Student: A lone tryptophan stands out in this site, on a loop in a patch rich in acidic side chains. The target is a DUF4326 domain-containing protein, and the binder is a nanobody.

Target: MAARIQRRRTKGWRAPAGAVYVGRGSRWGNAYILKNTQVRIPGTDGSEWQQEGRSGKASGQRHAYKHPDGSVTWHLVQDATPEQIVELYRRWIEQQPDLVAAARRELAGRDLLCWCPLDQPCHADVLLELANYEPPQ

Starting nanobody: QVQLVESGGGLVQAGGSLRLSCAASGFSIGWSRFYWYRQAPGKEREWVAAIQSFGGTTEYADSVKGRFTISRDNAKNTVYLQMNSLKPEDTAVYYCYVVRSRKYWGQGTQVTVSA

How should I read the comparisons?

Tutor: Structures and outcomes alike are computed, and no experiment supports them. Residues are numbered sequentially along each chain, without an antibody numbering scheme.

Student: The first mutant is W31G, in CDR1, where the binder's tryptophan rests against target E83. What happens?

Tutor: It is predicted to improve binding and becomes the current lead. Glycine only grazes E83, and binder R33 loses its salt bridge to target E129. Those losses don't explain a gain, but the large ring may fit this spot poorly.

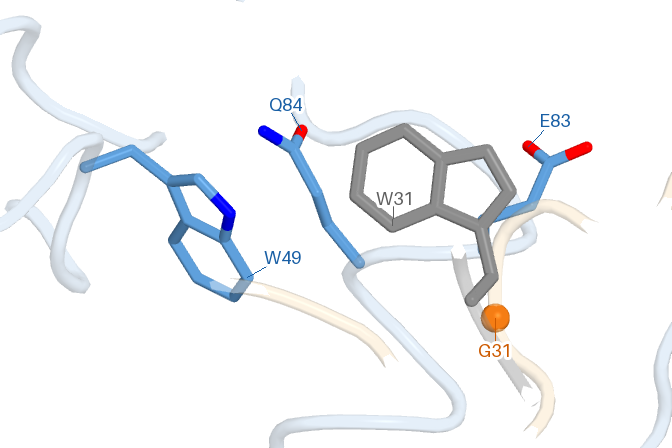
W31G with target W49, E83 and Q84; the old side chain is gray, the new one orange and the target's residues blue. Only one of the repeated predictions is pictured each time, with dashes for its possible hydrogen bonds; the description keeps to bonds found in a majority of the models.

Student: In CDR3, K103 hydrogen-bonds to the backbone of target N132. How does K103Q fare?

Tutor: Computed binding goes up, so the replacement is kept. Glutamine lies against target M1 and Y133. Binder Y35 and W47 now meet target P135, and binder Y97 hydrogen-bonds to the Y133 backbone. A shorter, neutral side chain may let the nanobody settle against the target's C-terminal stretch.

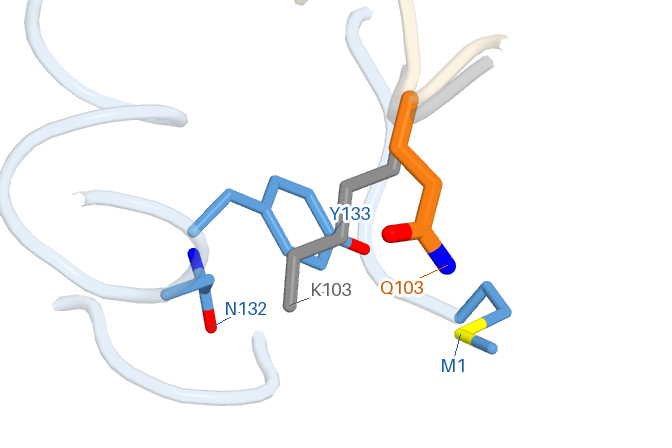
K103Q with target M1, N132 and Y133.

Student: What about R100I? This CDR3 arginine only brushes target D119, Q120, P121, D125 and L128.

Tutor: The mutant ranks far lower and is dropped. The pose shifts, leaving isoleucine in faint contact with D125. Binder V99 gains contacts with target D125 and L128, but the P135 contacts and Y97 hydrogen bond just acquired disappear. A branched hydrophobic residue may be a poor match for this largely polar, acidic patch.

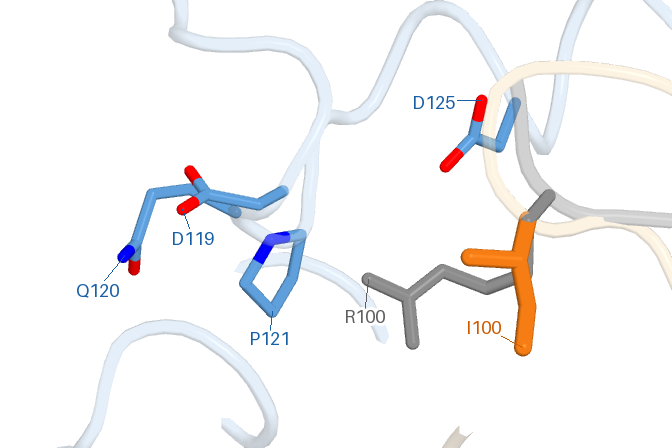
R100I with target D119, Q120, P121 and D125.

Student: Y35 in CDR1 hydrogen-bonds to target E129 and leans against both it and P135. What does Y35R do?

Tutor: It is predicted to impair binding severely, so tyrosine stays. No reliable pose emerges, leaving no new contacts to describe. Arginine could in principle pair with glutamate, but it probably cannot replace a rigid ring that offers a flat surface while holding a hydroxyl in position.

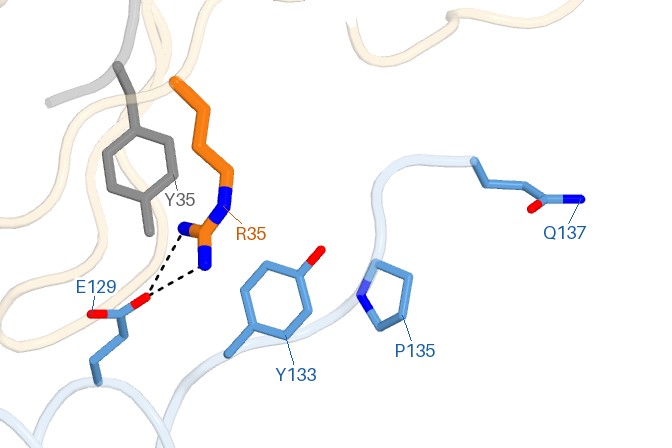
Y35R with target E129, Y133, P135 and Q137.

Student: And R33F? That CDR1 arginine forms a salt bridge with target E94 and lies against target R90, despite their like charges.

Tutor: Computed binding goes down sharply, and the current lead is unchanged. The nanobody cannot be placed with any certainty. Phenylalanine removes the like-charge pairing but cannot form the salt bridge, so I suspect the attraction to E94 outweighs any repulsion from R90.

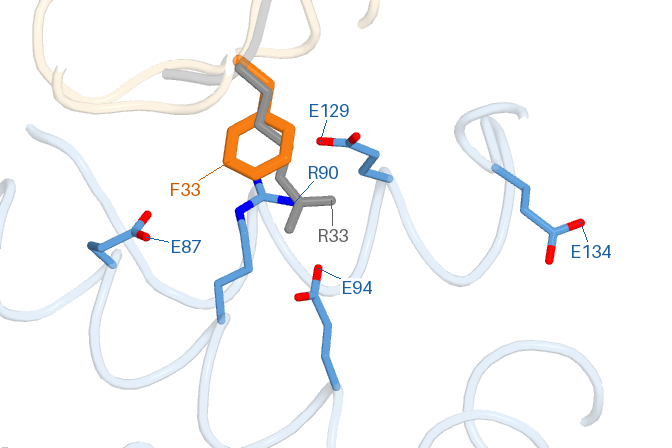
R33F with target E87, R90, E94, E129 and E134.

Student: In CDR2, S53 hydrogen-bonds to target E87. How does S53N compare?

Tutor: It ranks much lower, so serine is retained. Asparagine still hydrogen-bonds to E87. Farther off, binder Y97 trades its hydrogen bond to target Y133 for a packing contact, and binder V99 leaves Y133 for target D125 and L128. The longer side chain may nudge the whole nanobody, though the contacts don't clearly account for so large a drop.

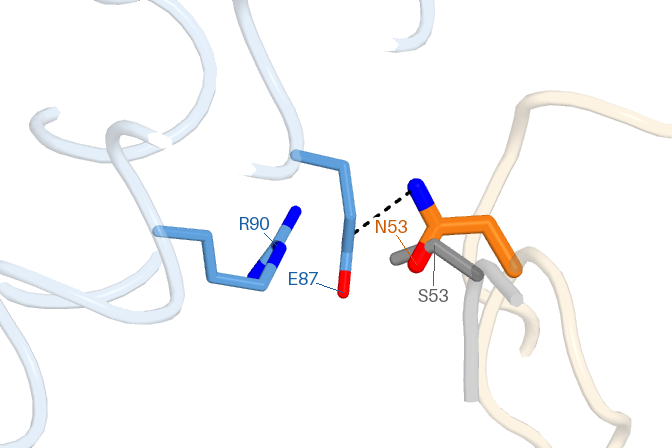
S53N with target E87 and R90.

Student: Its CDR2 neighbor F54 nestles against the target's tryptophan, W49, and helix residues E83, Q84 and E87. What comes of F54W?

Tutor: Computed binding is about the same, and the current lead keeps phenylalanine. The new ring touches the same residues. Binder V99 gains contact with target L128, while binder Y97 loses its hydrogen bond. This surface appears to accept either aromatic side chain without rewarding the extra size.

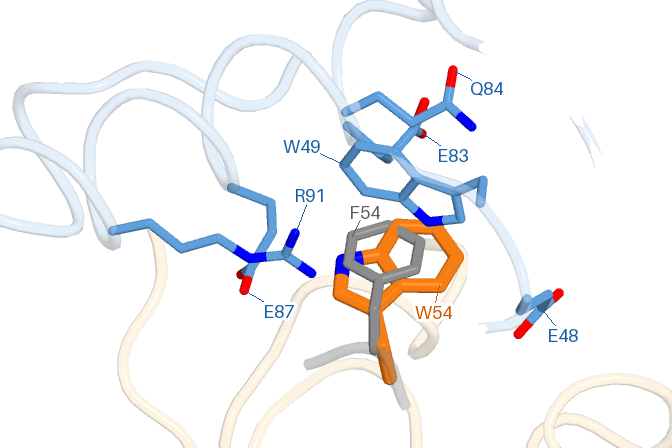
F54W with target E48, W49, E83, Q84, E87 and R91.

Student: R102 in CDR3 makes only glancing contact with target A2, A3 and L128. What happens with R102G?

Tutor: That replacement is predicted to impair binding and is set aside. Glycine stays marginally in touch with A2 and A3. Some contacts appear, including a salt bridge from binder R33 to target E129, but binder Y97 and V99 lose interactions with target Y133, and binder S101 no longer packs against target R4. Glycine may leave the loop too flexible.

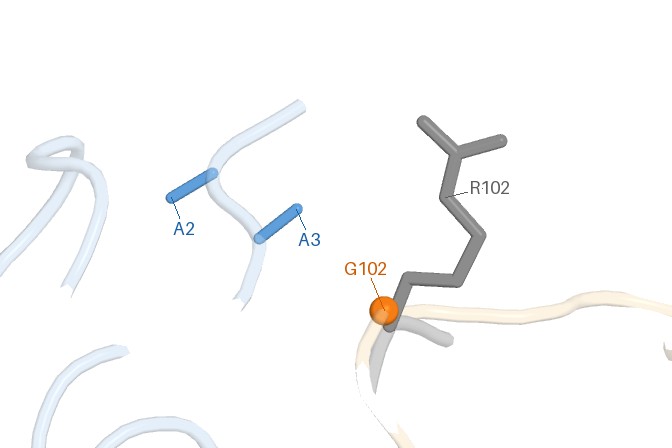
R102G with target A2 and A3.

Student: Q52 in CDR2 has no consistent contact with the target. What does Q52S do?

Tutor: It ranks higher and joins W31G+K103Q in the current lead. Serine has no consistent contact either. Binder R100 now lies against target P121, while binder Y97 loses its hydrogen bond, and binder S101 and Q103 lose packing with target R4 and M1, respectively. The contacts offer no clear explanation; an indirect effect on loop shape is possible.

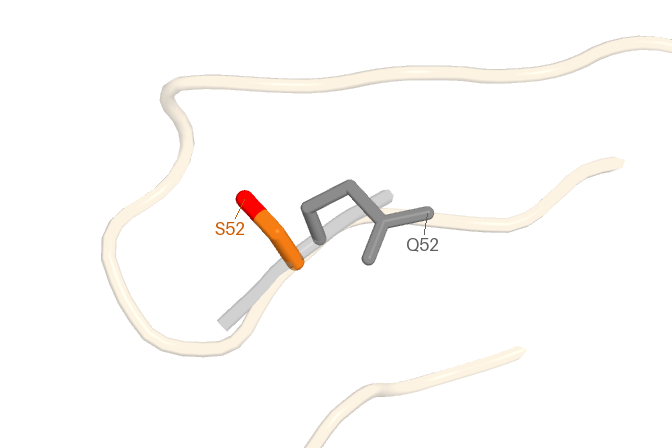
Q52S, with no target residue close enough to be drawn.

Student: S101 in CDR3 shares a backbone-to-backbone hydrogen bond with R4, on a target strand. How about S101Y?

Tutor: Computed binding goes down steeply, so serine stays. Tyrosine preserves that bond, presses against target R4 and L118, and adds a hydrogen bond from its backbone to target D125. The added contacts don't explain the drop, although accommodating the ring may strain the loop. More contact need not mean a better interface.

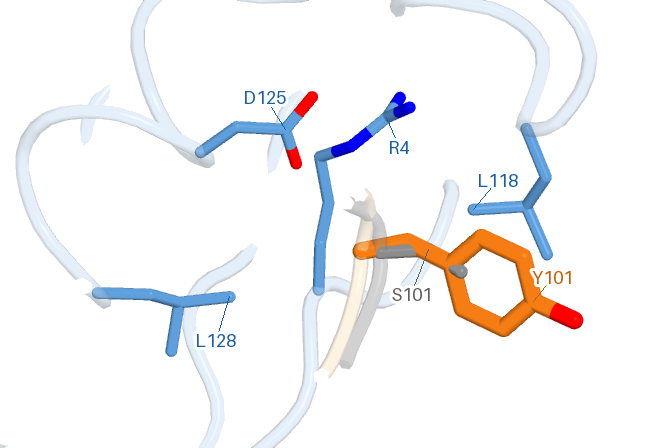
S101Y with target R4, L118, D125 and L128.

Student: In the current lead, R100 touches target P121 and forms a salt bridge with D125, close to the target's positive R4. What does R100Y give?

Tutor: A mutant that ranks lower and isn't carried forward. Tyrosine hydrogen-bonds to the backbones of target D119 and Q120 and rests against Q120, but the salt bridge is gone. Binder Y35 also loses target P135, and binder V99 loses target Y133. As with isoleucine, fitting a bulky, less polar group here may disturb distant contacts.

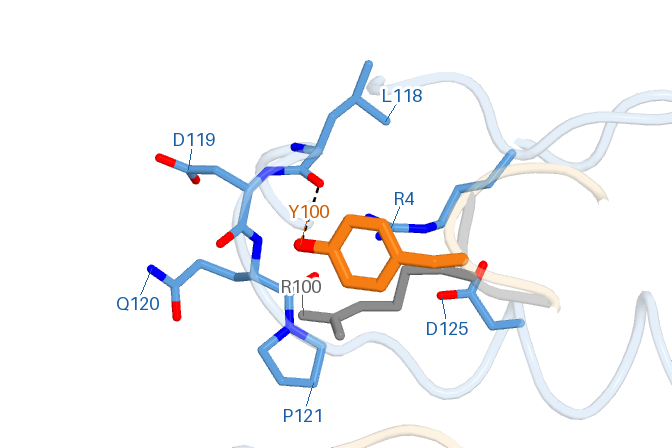
R100Y with target R4, L118, D119, Q120, P121 and D125.

Student: And R100S, replacing that same arginine beside target P121 and D125?

Tutor: Predicted binding hardly moves, and the current lead keeps arginine. Serine only skims target D125 and L128. The backbone of binder G31 gains a hydrogen bond to target R90, and binder S101 and Q103 regain their packing with target R4 and M1. The salt bridge therefore looks dispensable. Across these variants, the position seems to prefer a flexible or small polar residue to a hydrophobic or aromatic one.

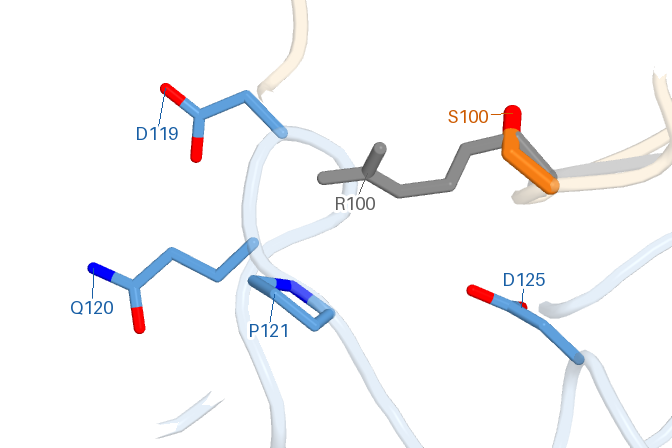
R100S with target D119, Q120, P121 and D125.

Student: G31 in CDR1 sits at the edge of contact with target E83 and V86. How does G31A do?

Tutor: It ranks about level, so glycine remains. Alanine fits against target E83, V86 and P121, and its backbone hydrogen-bonds to target R90. Binder R100 exchanges its P121 contact for hydrogen bonds to the backbones of target D119 and Q120. There seems to be room for a methyl group, with no net benefit.

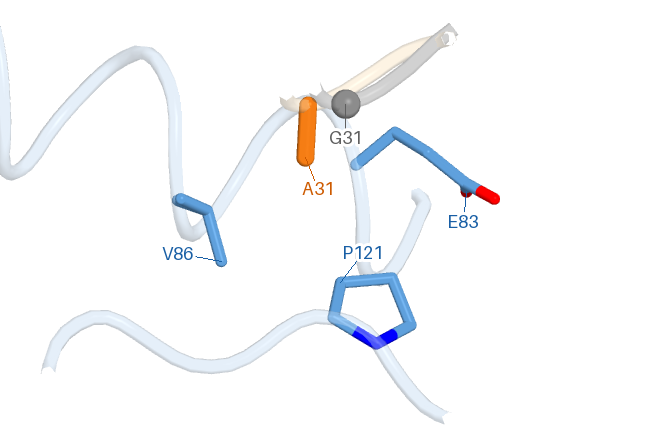
G31A with target E83, V86 and P121.

Student: What if that glycine, with its light touch on target E83 and V86, becomes proline in G31P?

Tutor: The replacement is predicted to impair binding and isn't kept. Proline makes fuller contact with both residues, and binder R100 gains a hydrogen bond to the backbone of target Q120. The cost may lie within CDR1, since proline restricts the backbone and lacks an amide hydrogen.

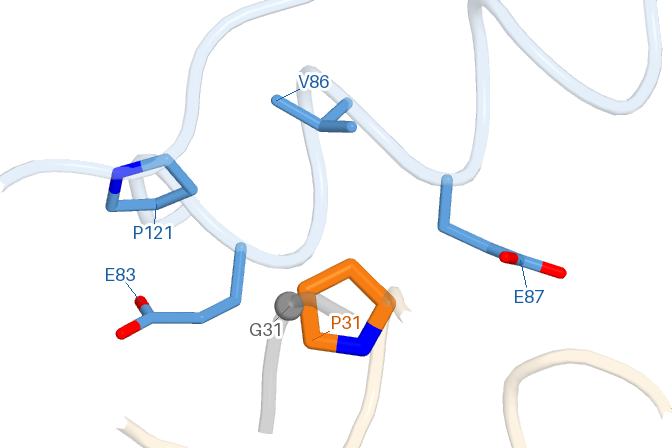
G31P with target E83, V86, E87 and P121.

Student: How about G31R, from the same glycine near target E83 and V86?

Tutor: It ranks far below the current lead, which stands. Arginine forms a salt bridge with E83, touches target P121 and hydrogen-bonds to target Q120. Despite further gains elsewhere, binder R33 loses its salt bridge to target E94, binder S53 its hydrogen bond to target E87, and binder V99 its contact with target Y133. Together with the original tryptophan, this suggests that a large residue here costs more than its own contacts repay.

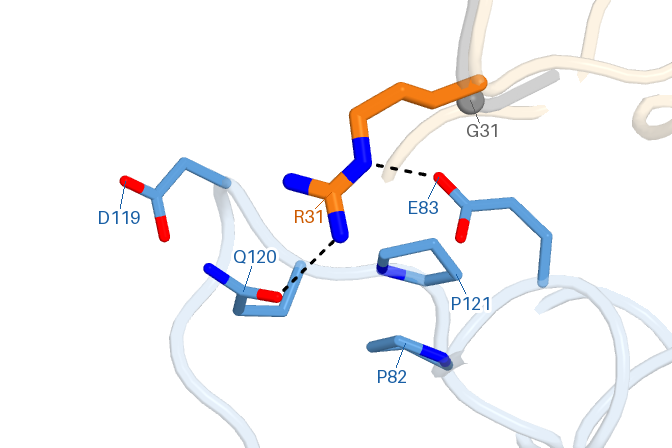
G31R, with the old binder laid onto the new pose, beside target P82, E83, D119, Q120 and P121.

Student: In CDR3, R102 still just grazes target A2, A3 and L128. What does R102K do?

Tutor: Computed binding is essentially unchanged, and arginine stays. Lysine makes faint contact with A3 and L128. Since glycine ranks lower here, a long, positive side chain may help, or the loop may simply need something less flexible than glycine.

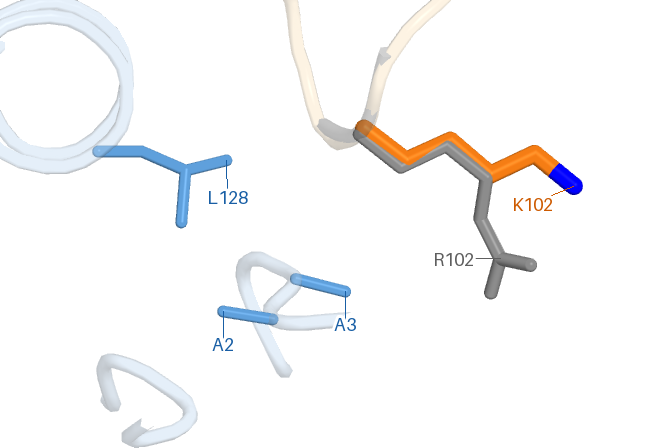
R102K with target A2, A3 and L128.

Student: Which design comes out best overall?

Tutor: W31G+Q52S+K103Q. It ranks far higher than the starting nanobody, and its interface is predicted with confidence.

Final nanobody: QVQLVESGGGLVQAGGSLRLSCAASGFSIGGSRFYWYRQAPGKEREWVAAISSFGGTTEYADSVKGRFTISRDNAKNTVYLQMNSLKPEDTAVYYCYVVRSRQYWGQGTQVTVSA

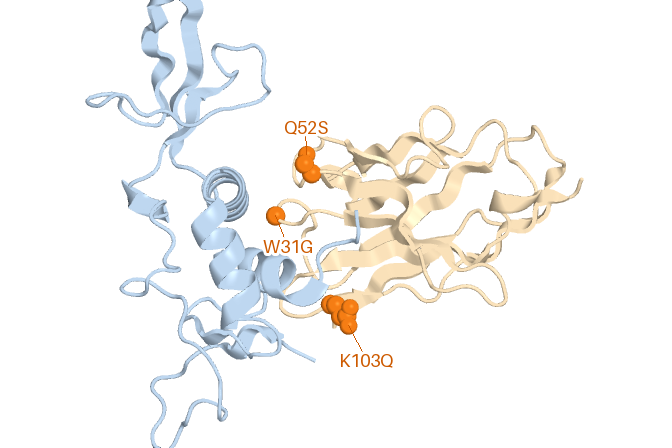
The final complex, with the target pale blue, the binder pale orange and the side chains that differ from the start as orange spheres.

Student: So what does this target want from a binder?

Tutor: The predictions favor polar partners for its helical glutamates: binder R33 for target E94, the small S53 for E87, and Y35 for E129. They also favor aromatic surfaces, with phenylalanine or tryptophan at binder position 54 against target W49, and binder Y35 and framework W47 against target P135. In CDR3, V99 supplies hydrophobic contact with target L128 and Y133, the neutral Q103 also meets Y133, and S101 pairs its backbone with target R4.

Around that core, the binder's preferred residues are glycine or alanine at 31, serine at 52, arginine or serine at 100, and arginine or lysine at 102. The predictions argue against large residues or proline at 31, isoleucine or tyrosine at 100, and glycine at 102. They weigh heavily against R33F, Y35R, S53N and S101Y, even where a replacement keeps a hydrogen bond or adds contacts of its own.